# Designing a minibinder for a DUF1330 protein

The target is a DUF1330 domain-containing protein from Pseudomonadota.

Target sequence: MYVMLTQKLSKGFKSWKAMAEANADKIKGFNGKILYAGSHAEDDNSMVVIMHYESKEGLMAFKNDEELTKARQEAGALTETTVLTILSDDALMDFPS

Starting binder: GVPMNPDHLKDFVEMFKKFEPAFPREHPGISKDEVVKKLEGAGTYEEALEVLLNVVKKNIPEGSKAAQYWTNQFRDLAQVEKVDALNQ

Modelled complex:
């Protein structure tokens, strides 16, 4: 399942990116993958992430993981601002290749 | 709305139980059993969500970080379960 996550940051995208890279094994353990992550060109504290999870269980495990949530918050993720949107399975990516 | 899959109701109850310890101890008139009964009677995902959003509205100040966080958690759950039901 494809998901879009938007949220506000307090420490900029570099801090969030380093946290995500440090937690790659956890994301993989949830059967998740980050397909894109970046900030707004004019606001480094507004972030967009596109992810894929093999199942809803993996997505919910990601959302409910206390250690990862704490790591995200310490890196500057304002978790009260997080908006999650489930995207369609029919997708166009890397086009044209 | 999409008809509720009874197997999904347990996930709404479990999410409410995670939220319930965040209640102000002195907030009268909202019992855990009454909320669970309302959830178990929900015929759609929108009805289950409405039950949970009403609990947030009654127990947490509007516009607070806590109200925003739990509103988002409940909306995310309803969206995830609704999509799962549509894909079955």
């Amino acid at each position: 399942m494809y998901v879009m996550l938007t949220q506000k940051l307090s420490k900029g995208f570099k801090s969030w990116k380093a946290m995500a890279e440090a937690n790659a094994d956890k994301i993989k353990g949830f059967n998740g993958k980050i397909l894109y992550a970046g900030s707004h060109a004019e606001d480094d504290n507004s972030m967009v992430v596109i992810m894929h999870y093999e199942s809803k269980e993996g997505l919910m495990a990601f959302k409910n993981d206390e250690e990862l949530t704490k790591a995200r918050q310490e890196a500057g993720a304002l978790t009260e601002t997080t908006v999650l949107t489930i995207l369609s399975d029919d997708a166009l990516m890397d086009f044209p290749s | 709305g999409v008809p509720m899959n009874p197997d999904h109701l347990k996930d709404f109850v479990e999410m409410f139980k995670k939220f319930e310890p965040a209640f102000p101890r002195e907030h009268p008139g909202i019992s855990k059993d009454e909320v669970v009964k309302k959830l178990e009677g929900a015929g759609t995902y929108e009805e289950a969500l409405e039950v949970l959003l009403n609990v947030v509205k009654k127990n947490i100040p509007e516009g607070s970080k806590a109200a925003q966080y739990w509103t988002n958690q409940f909306r995310d759950l309803a969206q995830v379960e609704k999509v799962d039901a549509l894909n079955q």

All structures here, and all verdicts on whether a change strengthens, weakens or preserves binding, are computed rather than measured.

## 1. F19Y

Problem: How does F19Y change affinity for the target?

Solution: Predicted affinity stays about the same, so the starting design remains the running best. In binder helix 1, F19 has no steady partner on the target. Tyrosine adds a hydroxyl and hydrogen-bonds to target N64, without evident benefit.

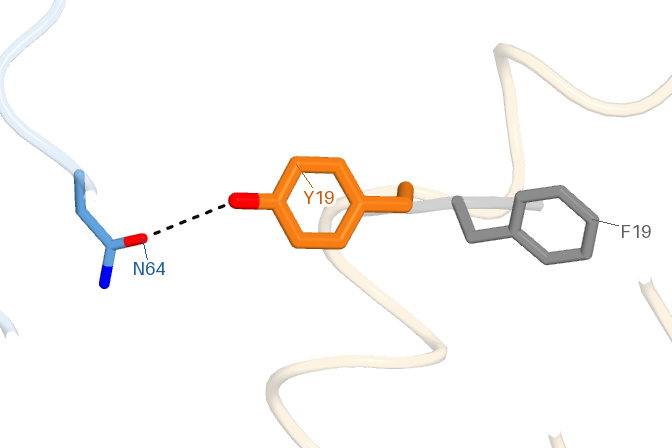
F19Y beside target N64, with the old side chain gray, the new one orange and target residues blue. Only one of the repeated predictions is pictured each time, with dashes for its possible hydrogen bonds; the text counts only contacts that most of the models share.

## 2. D76W+Q79M

Problem: Would ordering D76W+Q79M give us a better binder?

Solution: No, it is predicted to be worse, and is dropped. In binder helix 4, D76 forms a salt bridge with target K63, while Q79 hydrogen-bonds to the backbone of target L84 and I86. The mutant cannot be placed reliably, perhaps because its hydrophobic side chains cannot replace these polar links.

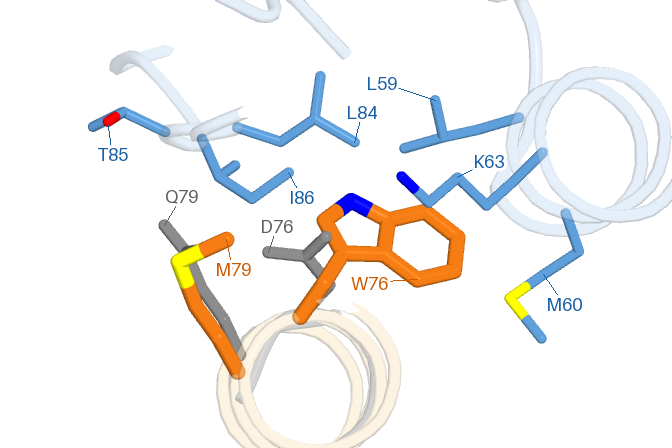
D76W+Q79M near target M60, K63, L84 and I86.

## 3. A67F

Problem: Suppose we claim that A67F should bind better than the running best. Agree or disagree?

Solution: Disagree; it is computed to be about equal, and A67 stays. Although this position is on binder helix 4, neither residue steadily touches the target.

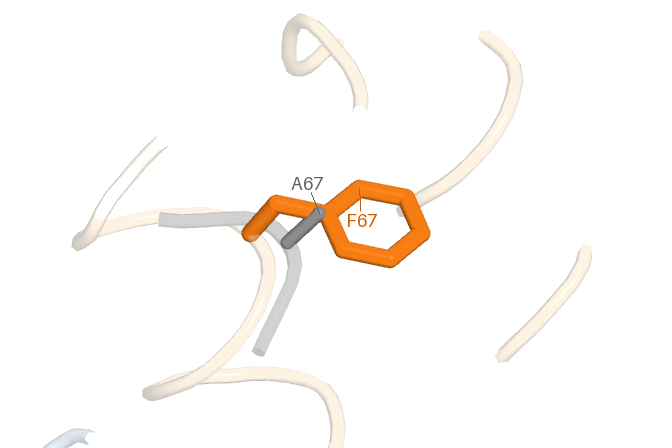
A67F, with no target residue close enough to draw.

## 4. D76E+L77M+V80Y

Problem: Is D76E+L77M+V80Y worth making?

Solution: Probably not; binding is predicted to fall, and the mutant is set aside. Binder D76 pairs with target K63, binder L77 grazes target M60, and binder V80 nestles against target K56, M60 and I86. No dependable arrangement emerges afterward. Tyrosine may be too bulky for valine's place, though that change is not tested alone.

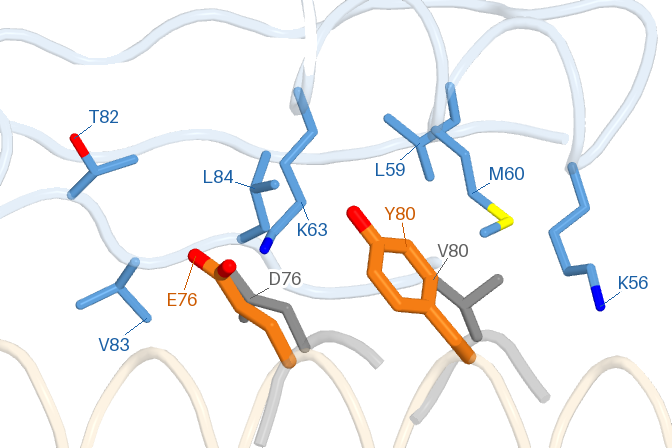
V80Y and D76E among target K56, M60, K63 and L84.

## 5. H8Q+D76E

Problem: What does H8Q+D76E do to affinity?

Solution: It is expected to leave it unchanged, so we keep the starting design. Binder H8 hydrogen-bonds to target K56; Q8 only brushes that lysine, which gains a salt bridge from binder D11. The longer binder E76 preserves the bridge to target K63 and reaches target L84, while binder Q79 loses its backbone hydrogen bonds. Gains and losses may cancel, and D76E now looks a less likely culprit in mutant 4.

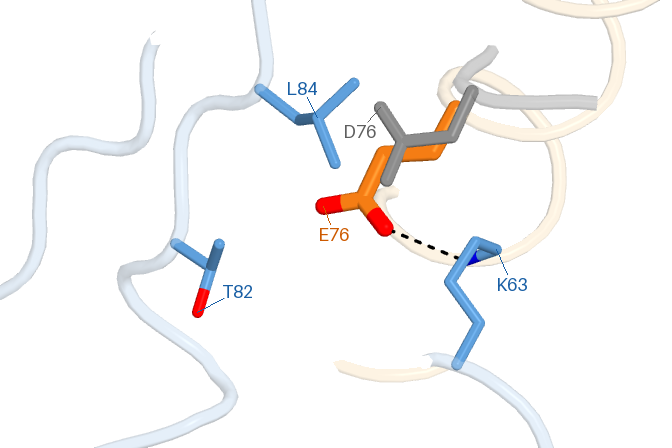
D76E with target K63, T82 and L84.

## 6. Q73S+Q79T+D84W

Problem: Would Q73S+Q79T+D84W improve on what we have?

Solution: No, it is modelled as a worse binder and discarded. Binder Q73 hydrogen-bonds to target K63, binder Q79 holds the target's strand backbone, and binder D84 pairs with target K56. The mutant's position on the target is uncertain. Serine and threonine may be too short to stand in for glutamine, but we cannot separate the changes.

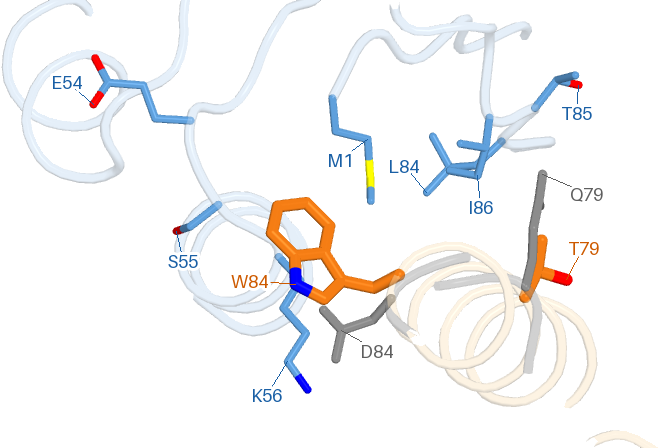
D84W and Q79T near target M1, K56, L84 and I86.

## 7. N87R

Problem: The claim is that N87R should beat the running best. Do you agree?

Solution: Agree; it is predicted to bind better and becomes the running best. At the end of binder helix 4, N87 hardly reaches target D89. Arginine lies against that aspartate, forms a salt bridge with it and hydrogen-bonds to the backbone of target L87. A long, positive side chain seems well suited to this acidic loop.

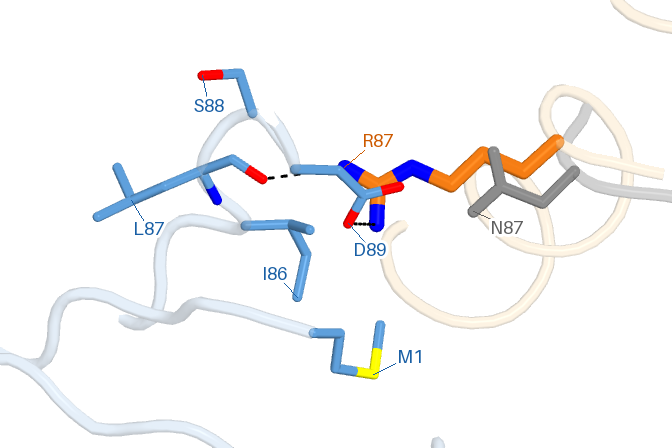
N87R beside target L87, S88 and D89.

## 8. E20F

Problem: Consider E20F. Is it worth it?

Solution: Not for binding; no difference is expected, and E20 stays. Neither glutamate nor phenylalanine holds a target contact from this spot in binder helix 1.

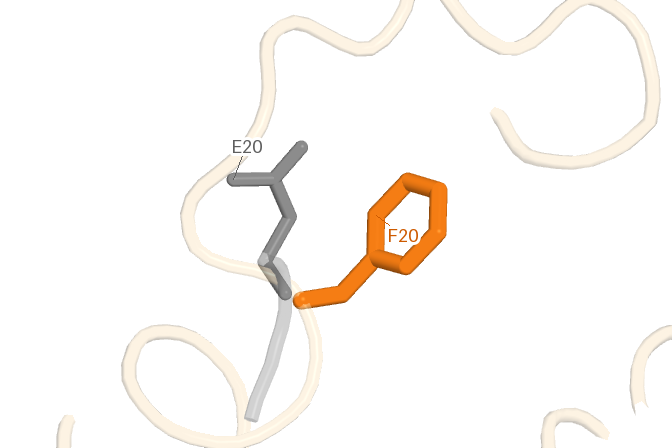
E20F, with no target residue within drawing range.

## 9. Q79S+V80D

Problem: How does affinity respond to Q79S+V80D?

Solution: It is predicted to drop sharply, and the running best stands. Binder Q79 and V80 both lean on target I86, and V80 also meets target K56 and M60. The mutant yields no trustworthy complex. Plausibly, serine falls short of the strand backbone while aspartate pays for burying a charge among hydrophobic groups.

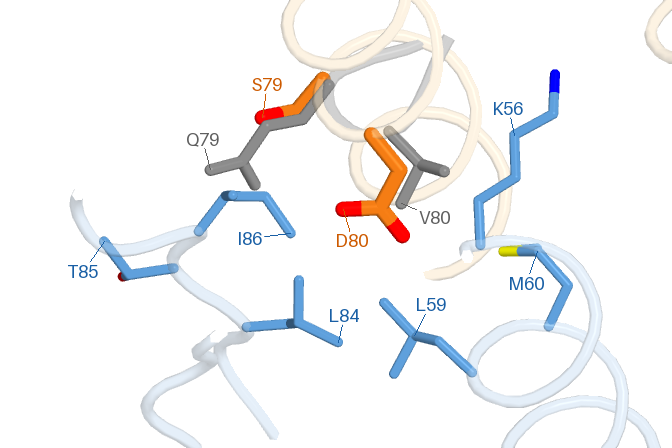
Q79S+V80D laid onto the earlier design's pose, near target K56, M60, L84 and I86.

## 10. L77G

Problem: If we order L77G, do we get a better binder?

Solution: No, the prediction is an equivalent one, and L77 stays. Binder L77 rests on target M60, which glycine scarcely touches. Meanwhile binder K18 meets target N64 and binder V80 meets target L59, which may compensate.

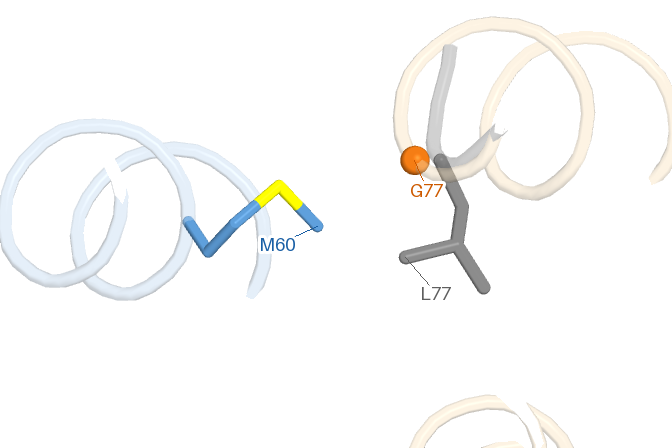
L77G next to target M60.

## 11. R87Y

Problem: Someone expects R87Y to outdo the running best. Agree or disagree?

Solution: Disagree; it is computed to bind worse, so arginine is kept. Binder R87 engages target D89 and the backbone of target L87, whereas the mutant has no well-defined placement. Tyrosine is large but uncharged, which suggests that bulk alone cannot do arginine's job.

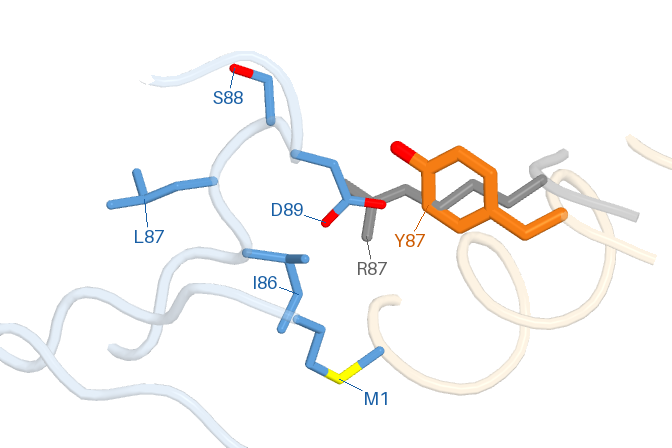
R87Y beside target L87, S88 and D89.

## 12. Q68H+Q73W

Problem: Is there anything to gain from Q68H+Q73W?

Solution: No gain in binding is expected, and neither change is kept. Binder H68 sits against target E80, which Q68 only skims. Binder W73 trades glutamine's hydrogen bond to target K63 for packing against target M60, K63 and N64. The broader contact may merely repay the lost bond.

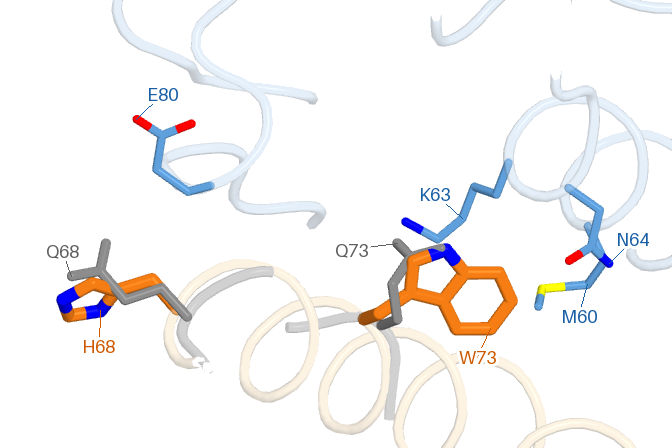
Q68H+Q73W with target M60, K63, N64 and E80.

## 13. M15W+K65N+D84W

Problem: How does M15W+K65N+D84W affect affinity?

Solution: Modelled affinity is about the same, so the running best stands. Binder W15 presses on target M60 and N64, which M15 only grazes, and binder N65 touches target E80 as K65 does. Binder W84 gives up the salt bridge to target K56 but lies against target M1, S55 and K56. That bridge appears replaceable, at least in this company.

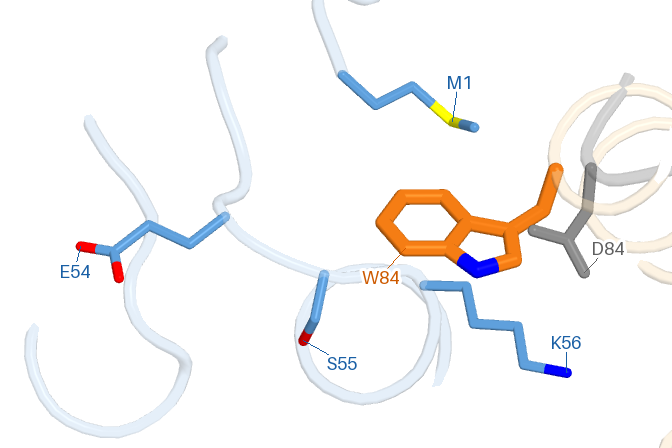
D84W among target M1, E54, S55 and K56.

## 14. F19Y+D76S+E81M

Problem: Would ordering F19Y+D76S+E81M give us a better binder?

Solution: Yes, it is predicted to, and it becomes the running best. Binder S76 replaces the salt bridge to target K63 with a hydrogen bond and touches target L84. Binder M81 exchanges the bridge to target K56 for packing on target K56 and M60. Binder V80 gains target L59, binder H8 loses its bond to target K56, and binder Y19 has no steady contact. Less charge beside this hydrophobic patch may help, but no single change can take the credit.

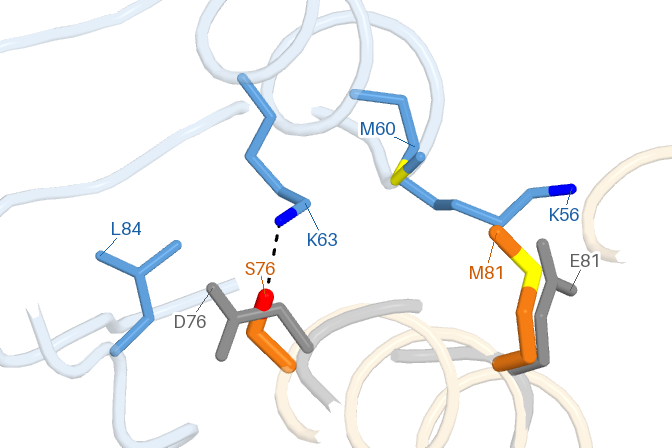
D76S and E81M with target K56, M60, K63 and L84.

## 15. K37E

Problem: Take the claim that K37E should bind better than the running best. Does it hold?

Solution: No; the two are computed to be about equal, and K37 stays. This charge reversal is in binder helix 2, where neither residue has a lasting target contact.

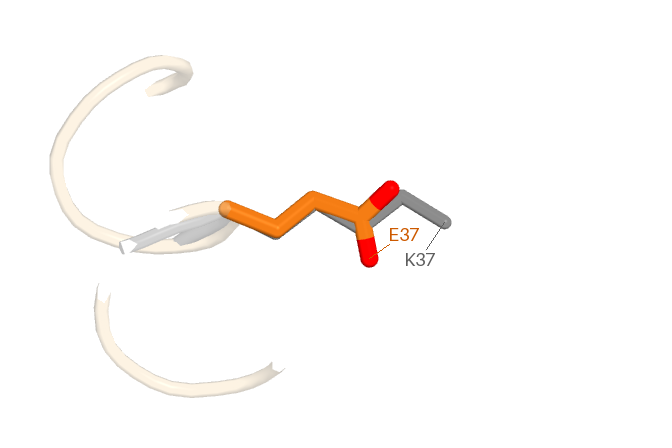
K37E, with no target residue near enough to show.

## 16. K37E+Q68M+L77F

Problem: Is K37E+Q68M+L77F worth trying?

Solution: Not for binding, which is expected to stay level; the mutant is set aside. Binder E37 still lacks a target partner, binder M68 takes over glutamine's contact with target E80, and binder F77 takes over leucine's with target M60.

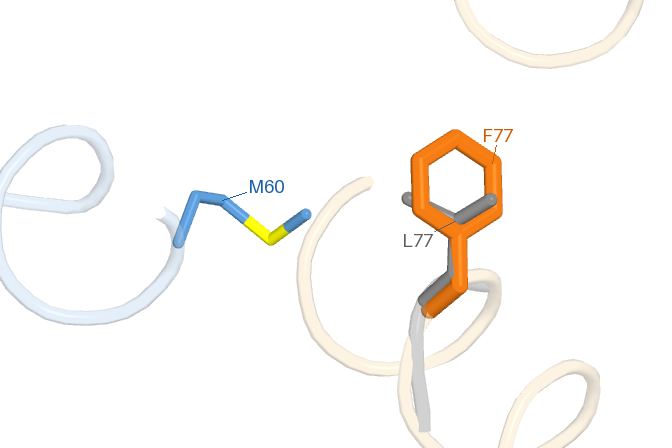
L77F beside target M60.

## 17. A66S+L77F

Problem: What happens to affinity with A66S+L77F?

Solution: It is predicted to hold steady, and neither change is carried forward. Binder position 66 has no steady target contact either way, and binder F77 again replaces leucine against target M60. Binder Y19 gains a hydrogen bond to target N64, with no evident reward, as in mutant 1.

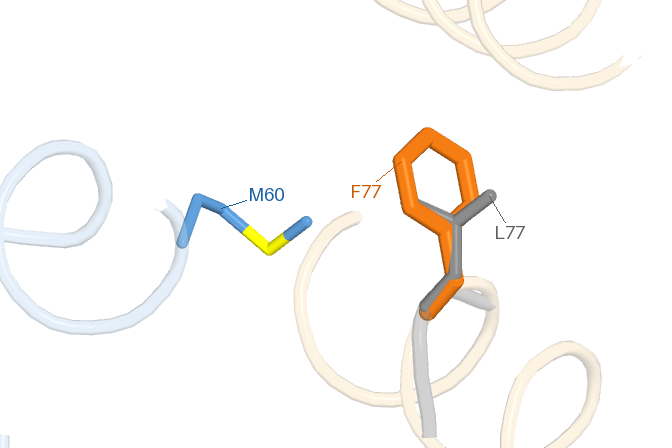
L77F and its target neighbor M60.

## 18. P24F+R75Y

Problem: Would P24F+R75Y give us a better binder than we have now?

Solution: Yes, a far better one is predicted, and it becomes the running best. Neither binder position, 24 in helix 1 or 75 in helix 4, steadily touches the target before or after. Elsewhere, binder M15 settles onto target K56, E57 and M60, binder Q73 and S76 lose hydrogen bonds to target K63, and binder M81 leaves target M60. These contacts do not readily explain so large a gain; a shift in how helix 1 sits is one possibility.

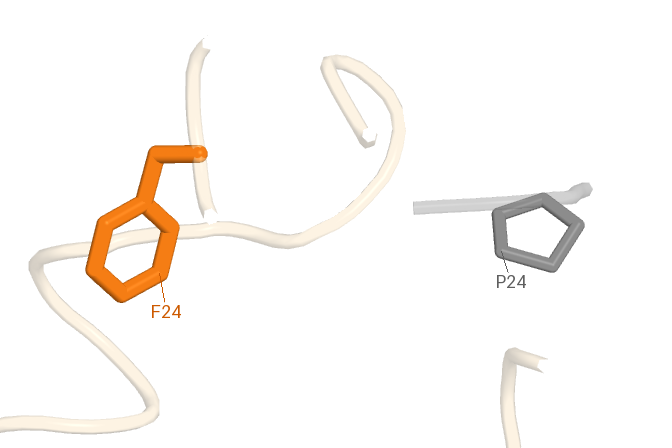
P24F, with the old binder laid onto the new pose and no target residue close enough to draw.

## What the predictions favor

The overall best design carries F19Y+P24F+R75Y+D76S+E81M+N87R. Its interface is modelled with confidence, and it is predicted to bind far better than the start.

Final binder: GVPMNPDHLKDFVEMFKKYEPAFFREHPGISKDEVVKKLEGAGTYEEALEVLLNVVKKNIPEGSKAAQYWTNQFYSLAQVMKVDALRQ

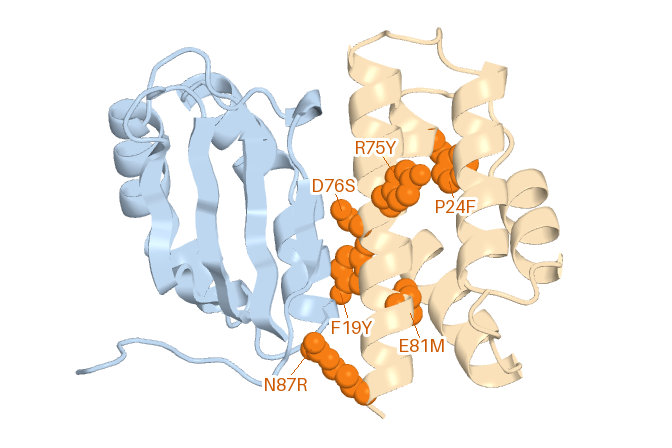
The whole final complex, with the target pale blue, the binder pale orange and side chains that differ from the start as orange spheres.

The predictions favor an interface built on binder helix 4. At its center, a compact hydrophobic V80 fits against target K56, L59, M60 and I86, and binder Q79 reaches the backbone of target L84 and I86. At one end, binder K65, Y69 and N72 meet target E80. At the other, binder position 87 does best with a long, positive side chain facing target D89, the only gain traced to a single change.

Binder S76, small and polar, and M81, hydrophobic, are favored as a set with Y19, and the aromatic F24 and Y75 as a pair. In the final model, helix 1 widens the interface: binder M15 and Y19 rest on target M60, while binder D11, E20 and R25 form salt bridges with target K56, K63 and E66, respectively.

The predictions argue against tyrosine at binder position 87 and against replacing binder Q79 or V80. Every mutant that alters either of those two fares worse, though always alongside other changes, and mutant 5 tolerates losing Q79's backbone bonds. Extra bulk at binder positions 67, 73, 77 and 84 brings no predicted gain in the mutants tried.